# Changing a minibinder for a YlbF family regulator

The binder covers a helical surface on its target, a YlbF family regulator from Flavobacteriales. Leucine, valine, methionine and tyrosine side chains share this surface with polar and charged ones, many of them glutamates.

Target sequence: MDIDGFRAELETRLLIEKEYIIQELSSIDDDQERLELLGKFNEKYKELIKRLANENGIELNAPYQNKSNPSNSENLSYEQIILGKTMSIYEKLVEELYEEIAMIRKHKH

Starting minibinder, 83 residues: SFDIGFPLLMIALILLRREGLISEKEFEAYFYALQLAFDKIESEDFKEIKLSDNITVKLSEDGRTAYVYKDGKPRIVVSEDDN

The two are predicted to dock like this:
């Protein structure tokens, strides 16, 4: 699996996790507990990266081997490359979750 | 608490980029720092977290509000209350 395929699959799984968290938000009355769900979403993000890497035989701590510099010891790890390539997905989904939390607060007064 | 500090920091970072107060490169650097080494970021009881030489996040006493400072000036407020 290339990095673009990894990103696409991660986005699909994260959208499912976002929906689970939105459903969980409706059963929580405490504003602080709702914000803690953003931390839970971040844990799912990191967990899914590890799970997808394992499913595809990717060692996250290993240097990322691109074809231009296969022996370059300055290469970033697979984890760093994946985080860089997927941070826009994380940013978008966390912002959407924060907006959902803000909407719930308005409706509960 | 530590659990509330991390979500507020991630939101503060996102808003900093959304408002154009940091570049994409700066966002990426702070994103890496928070995702890989949050517990290594300098903080005293999570009331004040220094993201860089010129960006600081301060938490309110109740931990429900984060104040983001850039170059010593308050730029962003992240709160449970969206007044």
């Amino acid at each position: 699996m290339d990095i673009d395929g990894f990103r696409a699959e991660l986005e699909t799984r994260l959208l499912i996790e976002k929906e689970y968290i939105i459903q969980e938000l409706s059963s929580i009355d405490d504003d602080q507990e709702r914000l803690e769900l953003l931390g839970k979403f971040n844990e799912k993000y990191k967990e899914l990266i590890k799970r997808l890497a394992n499913e595809n035989g990717i060692e996250l701590n290993a240097p990322y081997q691109n074809k231009s510099n296969p022996s370059n010891s300055e290469n970033l790890s697979y984890e760093q490359i994946i985080l860089g390539k997927t941070m826009s997905i994380y940013e978008k989904l966390v912002e959407e979750l924060y907006e959902e939390i803000a909407m719930i607060r308005k409706h509960k007064h | 608490s530590f659990d509330i500090g991390f979500p507020l920091l991630m939101i503060a970072l996102i808003l900093l980029r959304r408002e154009g107060l940091i570049s994409e490169k700066e966002f990426e650097a702070y994103f890496y720092a928070l995702q890989l080494a949050f517990d290594k970021i300098e903080s005293e009881d999570f009331k004040e977290i220094k993201l860089s030489d010129n960006i600081t996040v301060k938490l309110s006493e109740d931990g429900r509000t984060a104040y983001v400072y850039k170059d010593g000036k308050p730029r962003i407020v992240v709160s449970e209350d969206d007044n």

All structures and binding outcomes here are computed predictions, untested by experiment. Each mutant carries a change to the binder and is compared with the parent, the best design so far.

## R18Q

Is R18Q a good or bad idea for binding? A bad one: predicted binding drops. R18, in the binder's first helix, lies against target E95 and forms salt bridges with E95 and E99. Neutral glutamine cannot pair with those charges, which probably explains why the mutant has no reliable bound position.

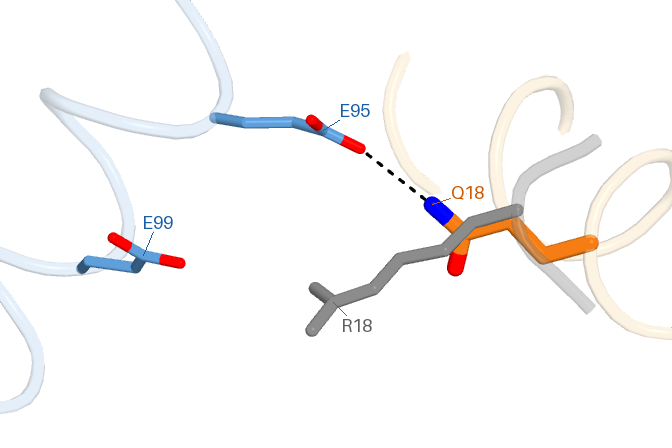
R18Q beside target E95 and E99, with the old side chain gray, the new one orange and target residues blue. Here and below, any dashes link polar atoms that lie close in one sampled model; the text counts only contacts that most of the models share.

## Q35G

Would Q35G bind more weakly than the parent, or more strongly? Far more weakly, by prediction. Q35, in the binder's second helix, hydrogen-bonds to target N42, rests against Y45 and L83, and has a backbone-mediated hydrogen bond with K46. Glycine removes the side chain and tends to loosen helices. Either could matter, as the mutant's placement is uncertain.

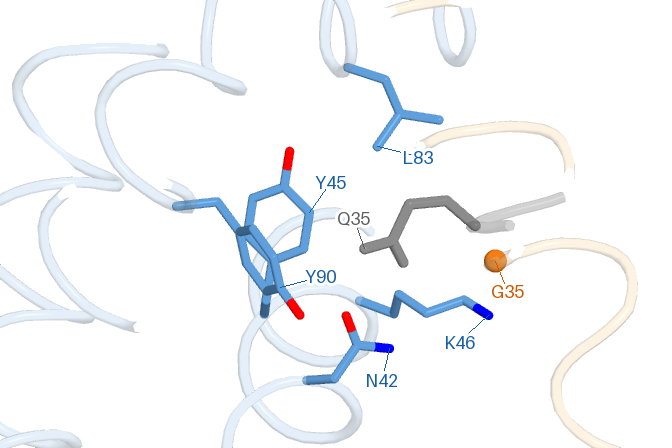
Q35G laid onto the parent's pose, with target N42, Y45, K46, L83 and Y90.

## R18H

Weaker or stronger: the binder with R18H? Much weaker, as modelled, with no dependable pose. Histidine is shorter than arginine and mostly uncharged at neutral pH, so it seems a poor partner for target E95 and E99. The contacts do not explain why it fares worse than glutamine.

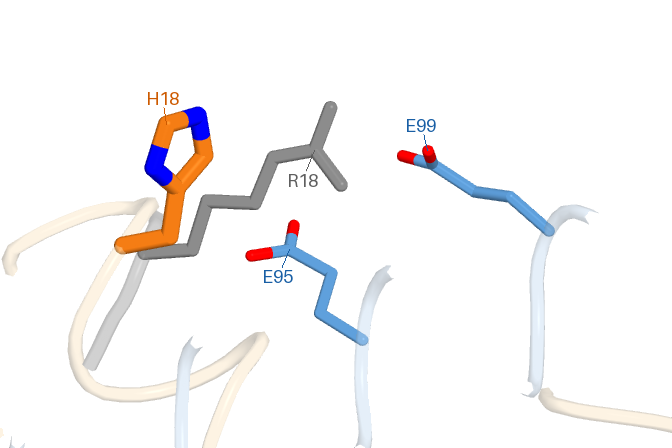
R18H laid onto the parent's pose, with target E95 and E99.

## Q35I

What does Q35I do to affinity? Computed affinity falls steeply, and the binding arrangement becomes unclear. Isoleucine offers a nonpolar surface to target Y45 and L83, but its side chain cannot hydrogen-bond to N42. Its branching near the backbone may also fit this helical site badly.

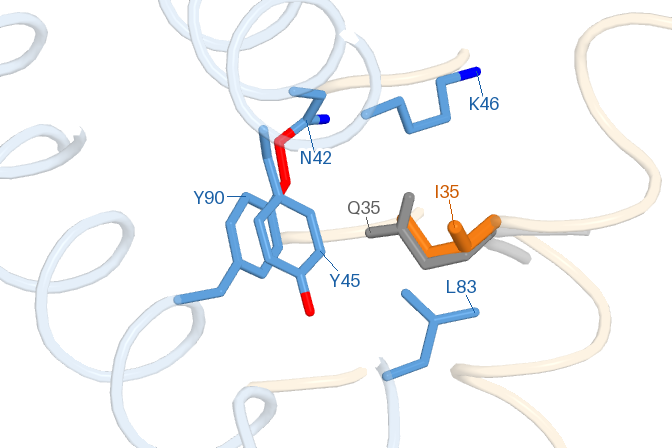
Q35I among target N42, Y45, K46, L83 and Y90.

## Q35M

Is Q35M expected to keep, gain or lose binding? To lose it, though less severely than Q35G or Q35I. Flexible, unbranched methionine may mimic glutamine's fit against target Y45 and L83 while missing the hydrogen bond to N42. No trustworthy pose is available to confirm this.

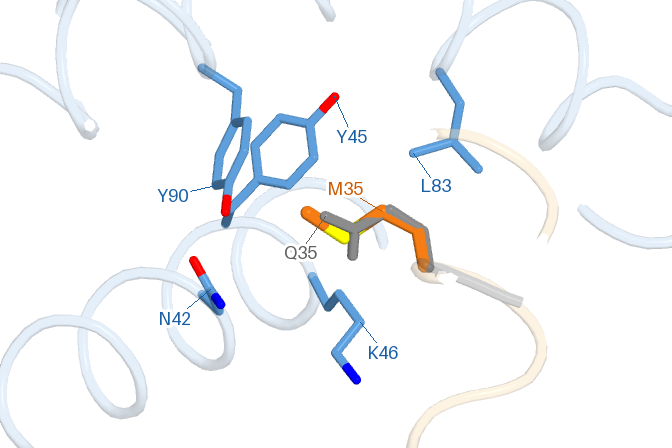
Q35M among target N42, Y45, K46, L83 and Y90.

## D81V

Does D81V undermine what the parent does well? No, predicted binding keeps pace, and the parent stays as it is. D81, in the binder's C-terminal loop, only grazes target R105, and valine merely brushes D31 and R105. Such a peripheral side chain probably contributes little either way.

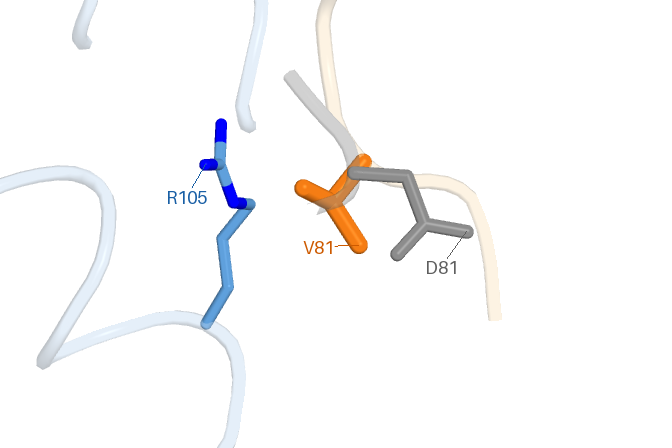
D81V near target R105.

## F6S

Is F6S a good or bad idea? A bad one, with a large drop in predicted binding. F6, in the binder's first helix, lies against target N42. Small, polar serine presumably leaves the ring's space unfilled, and the mutant cannot be placed with confidence.

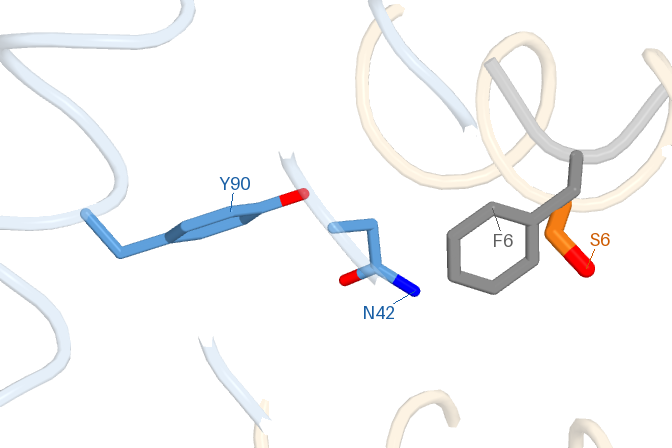
F6S with target N42 and Y90.

## F38Q

Would F38Q bind more weakly than the parent, or more strongly? Far more strongly, by prediction, and this mutant becomes the parent. F38, in the binder's second helix, has no consistent contact with the target, whereas glutamine hydrogen-bonds to target N42, E43 and K46. An amide both donates and accepts hydrogen bonds, which likely suits this polar patch better than a nonpolar ring does. Elsewhere, binder E80 loses its packing against target D31.

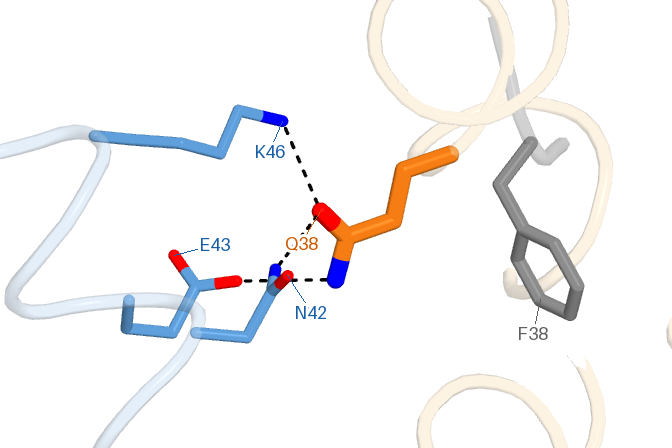
F38Q with target N42, E43 and K46.

## M10F

Weaker or stronger: the binder with M10F? Much weaker, as computed. Both side chains touch target Y90 from the binder's first helix, but other contacts shift. Binder I14 leaves target V94, and binder R18 loses its packing on target E95 and its salt bridge to E99. Binder Q35 gains contact with target Y45 and L83, while binder E42 approaches the similarly charged target E43. The rigid ring may nudge the first helix out of its seat.

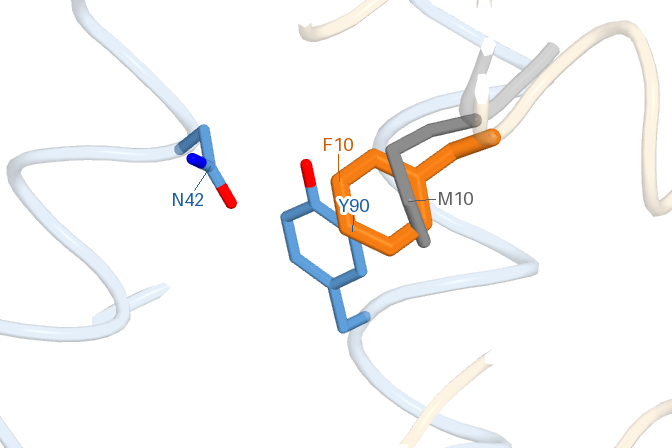
M10F with target N42 and Y90.

## E80Y

How does E80Y affect affinity? Predicted affinity decreases sharply. E80, in the binder's C-terminal loop, touches target L35 and has a backbone hydrogen bond with R105. Tyrosine lies against target Q32 and L35, and the backbone bond to R105 passes to binder D81. Binder E42 also nears target E43. A shifted loop and charge repulsion may contribute, but the contacts do not readily explain so large a loss.

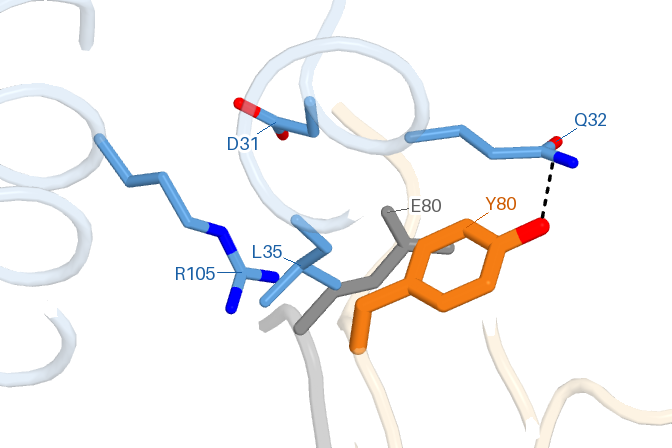
E80Y with target D31, Q32, L35 and R105.

## M10L

Should M10L keep, gain or lose binding? It is expected to lose a great deal, and no convincing pose emerges. Leucine is nonpolar like methionine, but shorter and branched. Together with M10F, this suggests that the space beside target Y90 needs methionine's slim, flexible shape.

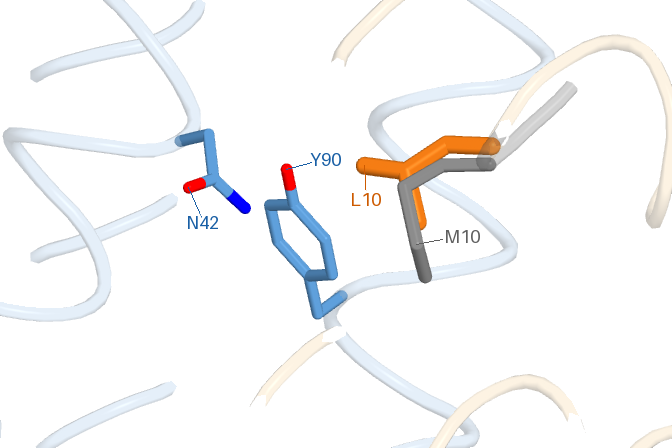
M10L with target N42 and Y90.

## S1M

Does S1M undermine the parent's hold on the target? No, modelled binding stays level, and the change is not carried forward. Serine at the binder's N-terminus makes no lasting contact, and methionine only skims target E36. A chain end is probably too mobile to profit from so light a touch.

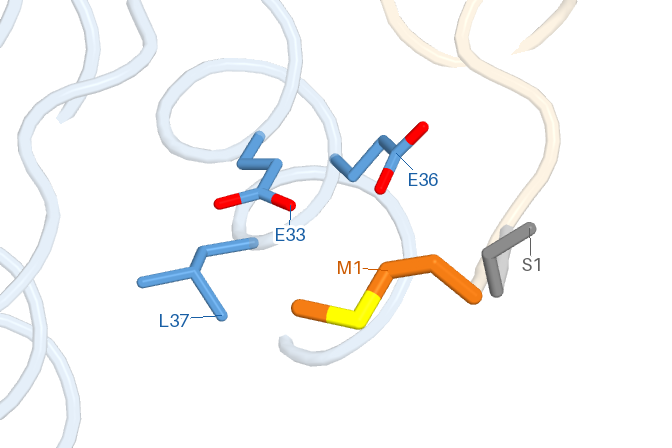
S1M near target E33, E36 and L37.

## I11N

Is I11N a good or bad idea for binding? A bad one: predicted binding plunges. In the parent, I11 of the first helix nestles against target L38, V94 and Y98. Asparagine would put a polar amide into this largely nonpolar patch, a plausible reason why the mutant lacks a well-defined pose.

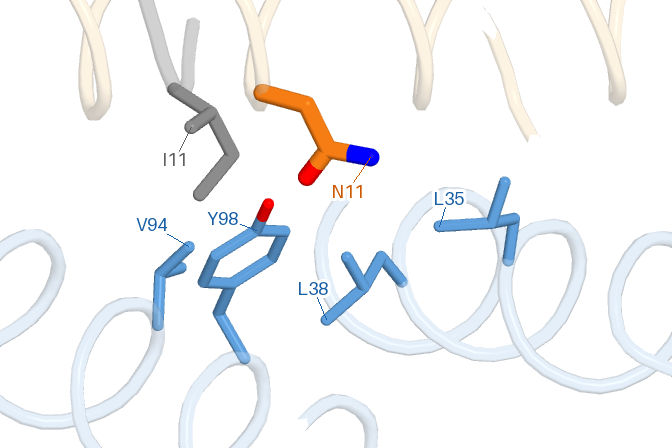
I11N with target L35, L38, V94 and Y98.

## Y32I

Would Y32I bind more weakly than the parent, or more strongly? More strongly, by prediction, so it joins F38Q in the new parent. Y32, in the binder's second helix, contacts target Q80 and L83, and isoleucine keeps these while adding G84. Nearby, binder Q35 gains contact with target L83, and binder L36 with target Q80. The smaller side chain may let the helix settle closer over the target's glycine.

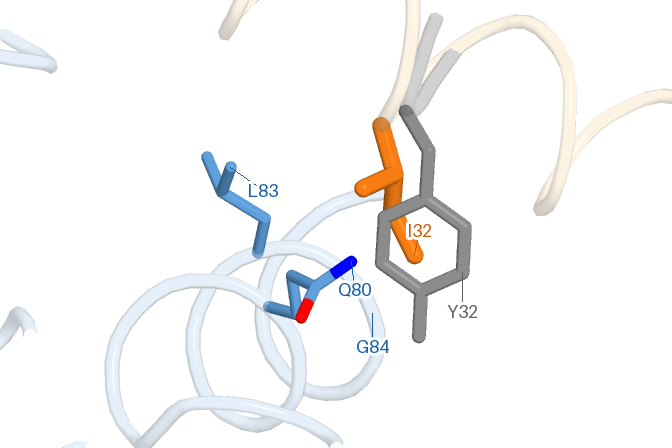
Y32I with target Q80, L83 and G84.

## F31V

Weaker or stronger: the binder with F31V? Far weaker, as modelled. From the binder's second helix, F31 spans target Y45, L83, M87 and Y90. Valine is probably too small to fill this broad hydrophobic site, and the mutant's position on the target is unresolved.

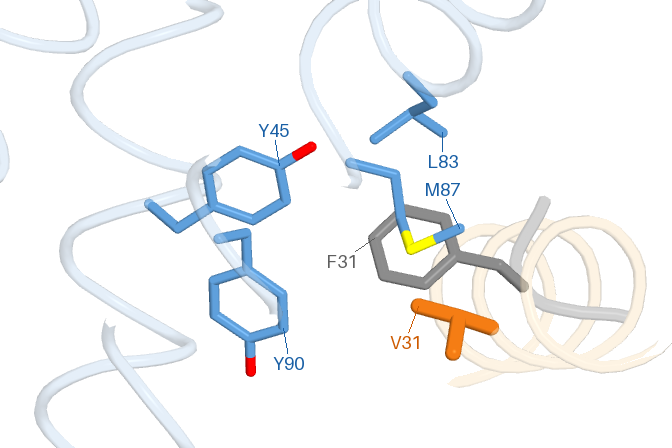
F31V among target Y45, L83, M87 and Y90.

## P7L

What effect does P7L have on affinity? No discernible effect is predicted, so the parent stands. P7, in the binder's first helix, sits against target L38 and G39. Leucine keeps those contacts and also reaches target L35, but binder R17 loses its salt bridge to target E91. The gain and loss may cancel.

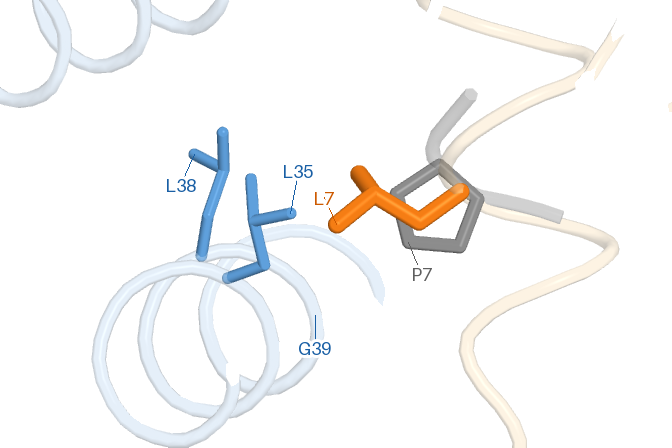
P7L with target L35, L38 and G39.

## What the target wants from a binder

The best design is F38Q+Y32I, predicted to bind far better than the start.

Final sequence: SFDIGFPLLMIALILLRREGLISEKEFEAYFIALQLAQDKIESEDFKEIKLSDNITVKLSEDGRTAYVYKDGKPRIVVSEDDN

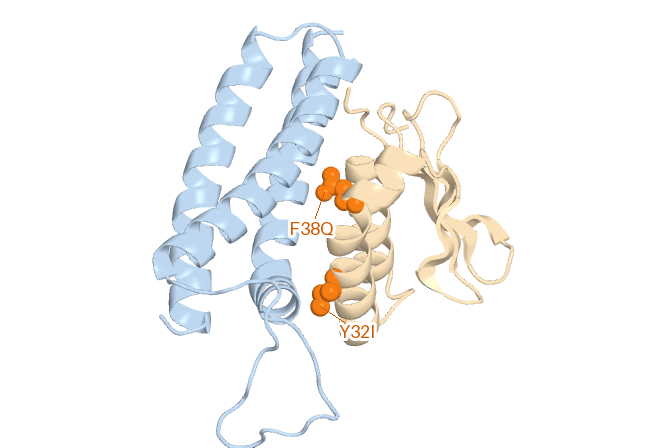
The final complex, with the target pale blue, the binder pale orange and the side chains changed by F38Q+Y32I as orange spheres.

The predictions favor an interface carried by two binder helices, with closely fitted nonpolar side chains. The first sets F6 against target N42, flexible M10 against target Y90, and I11 against target V94 and Y98. The second places F31 in the hydrophobic site around target Y45 and M87, and compact I32 over target L83 and G84.

Around that core, the predictions favor matched polar groups: glutamines at binder positions 35 and 38 for the target's N42, E43 and K46 patch, and arginine at binder position 18 facing target E95.

They argue against shrinking binder F6 or F31, making I11 polar, putting a ring or branch at position 10, removing R18's charge or Q35's amide, and placing tyrosine at position 80. Binder positions 1, 7 and 81 tolerate the changes tried, with no predicted gain.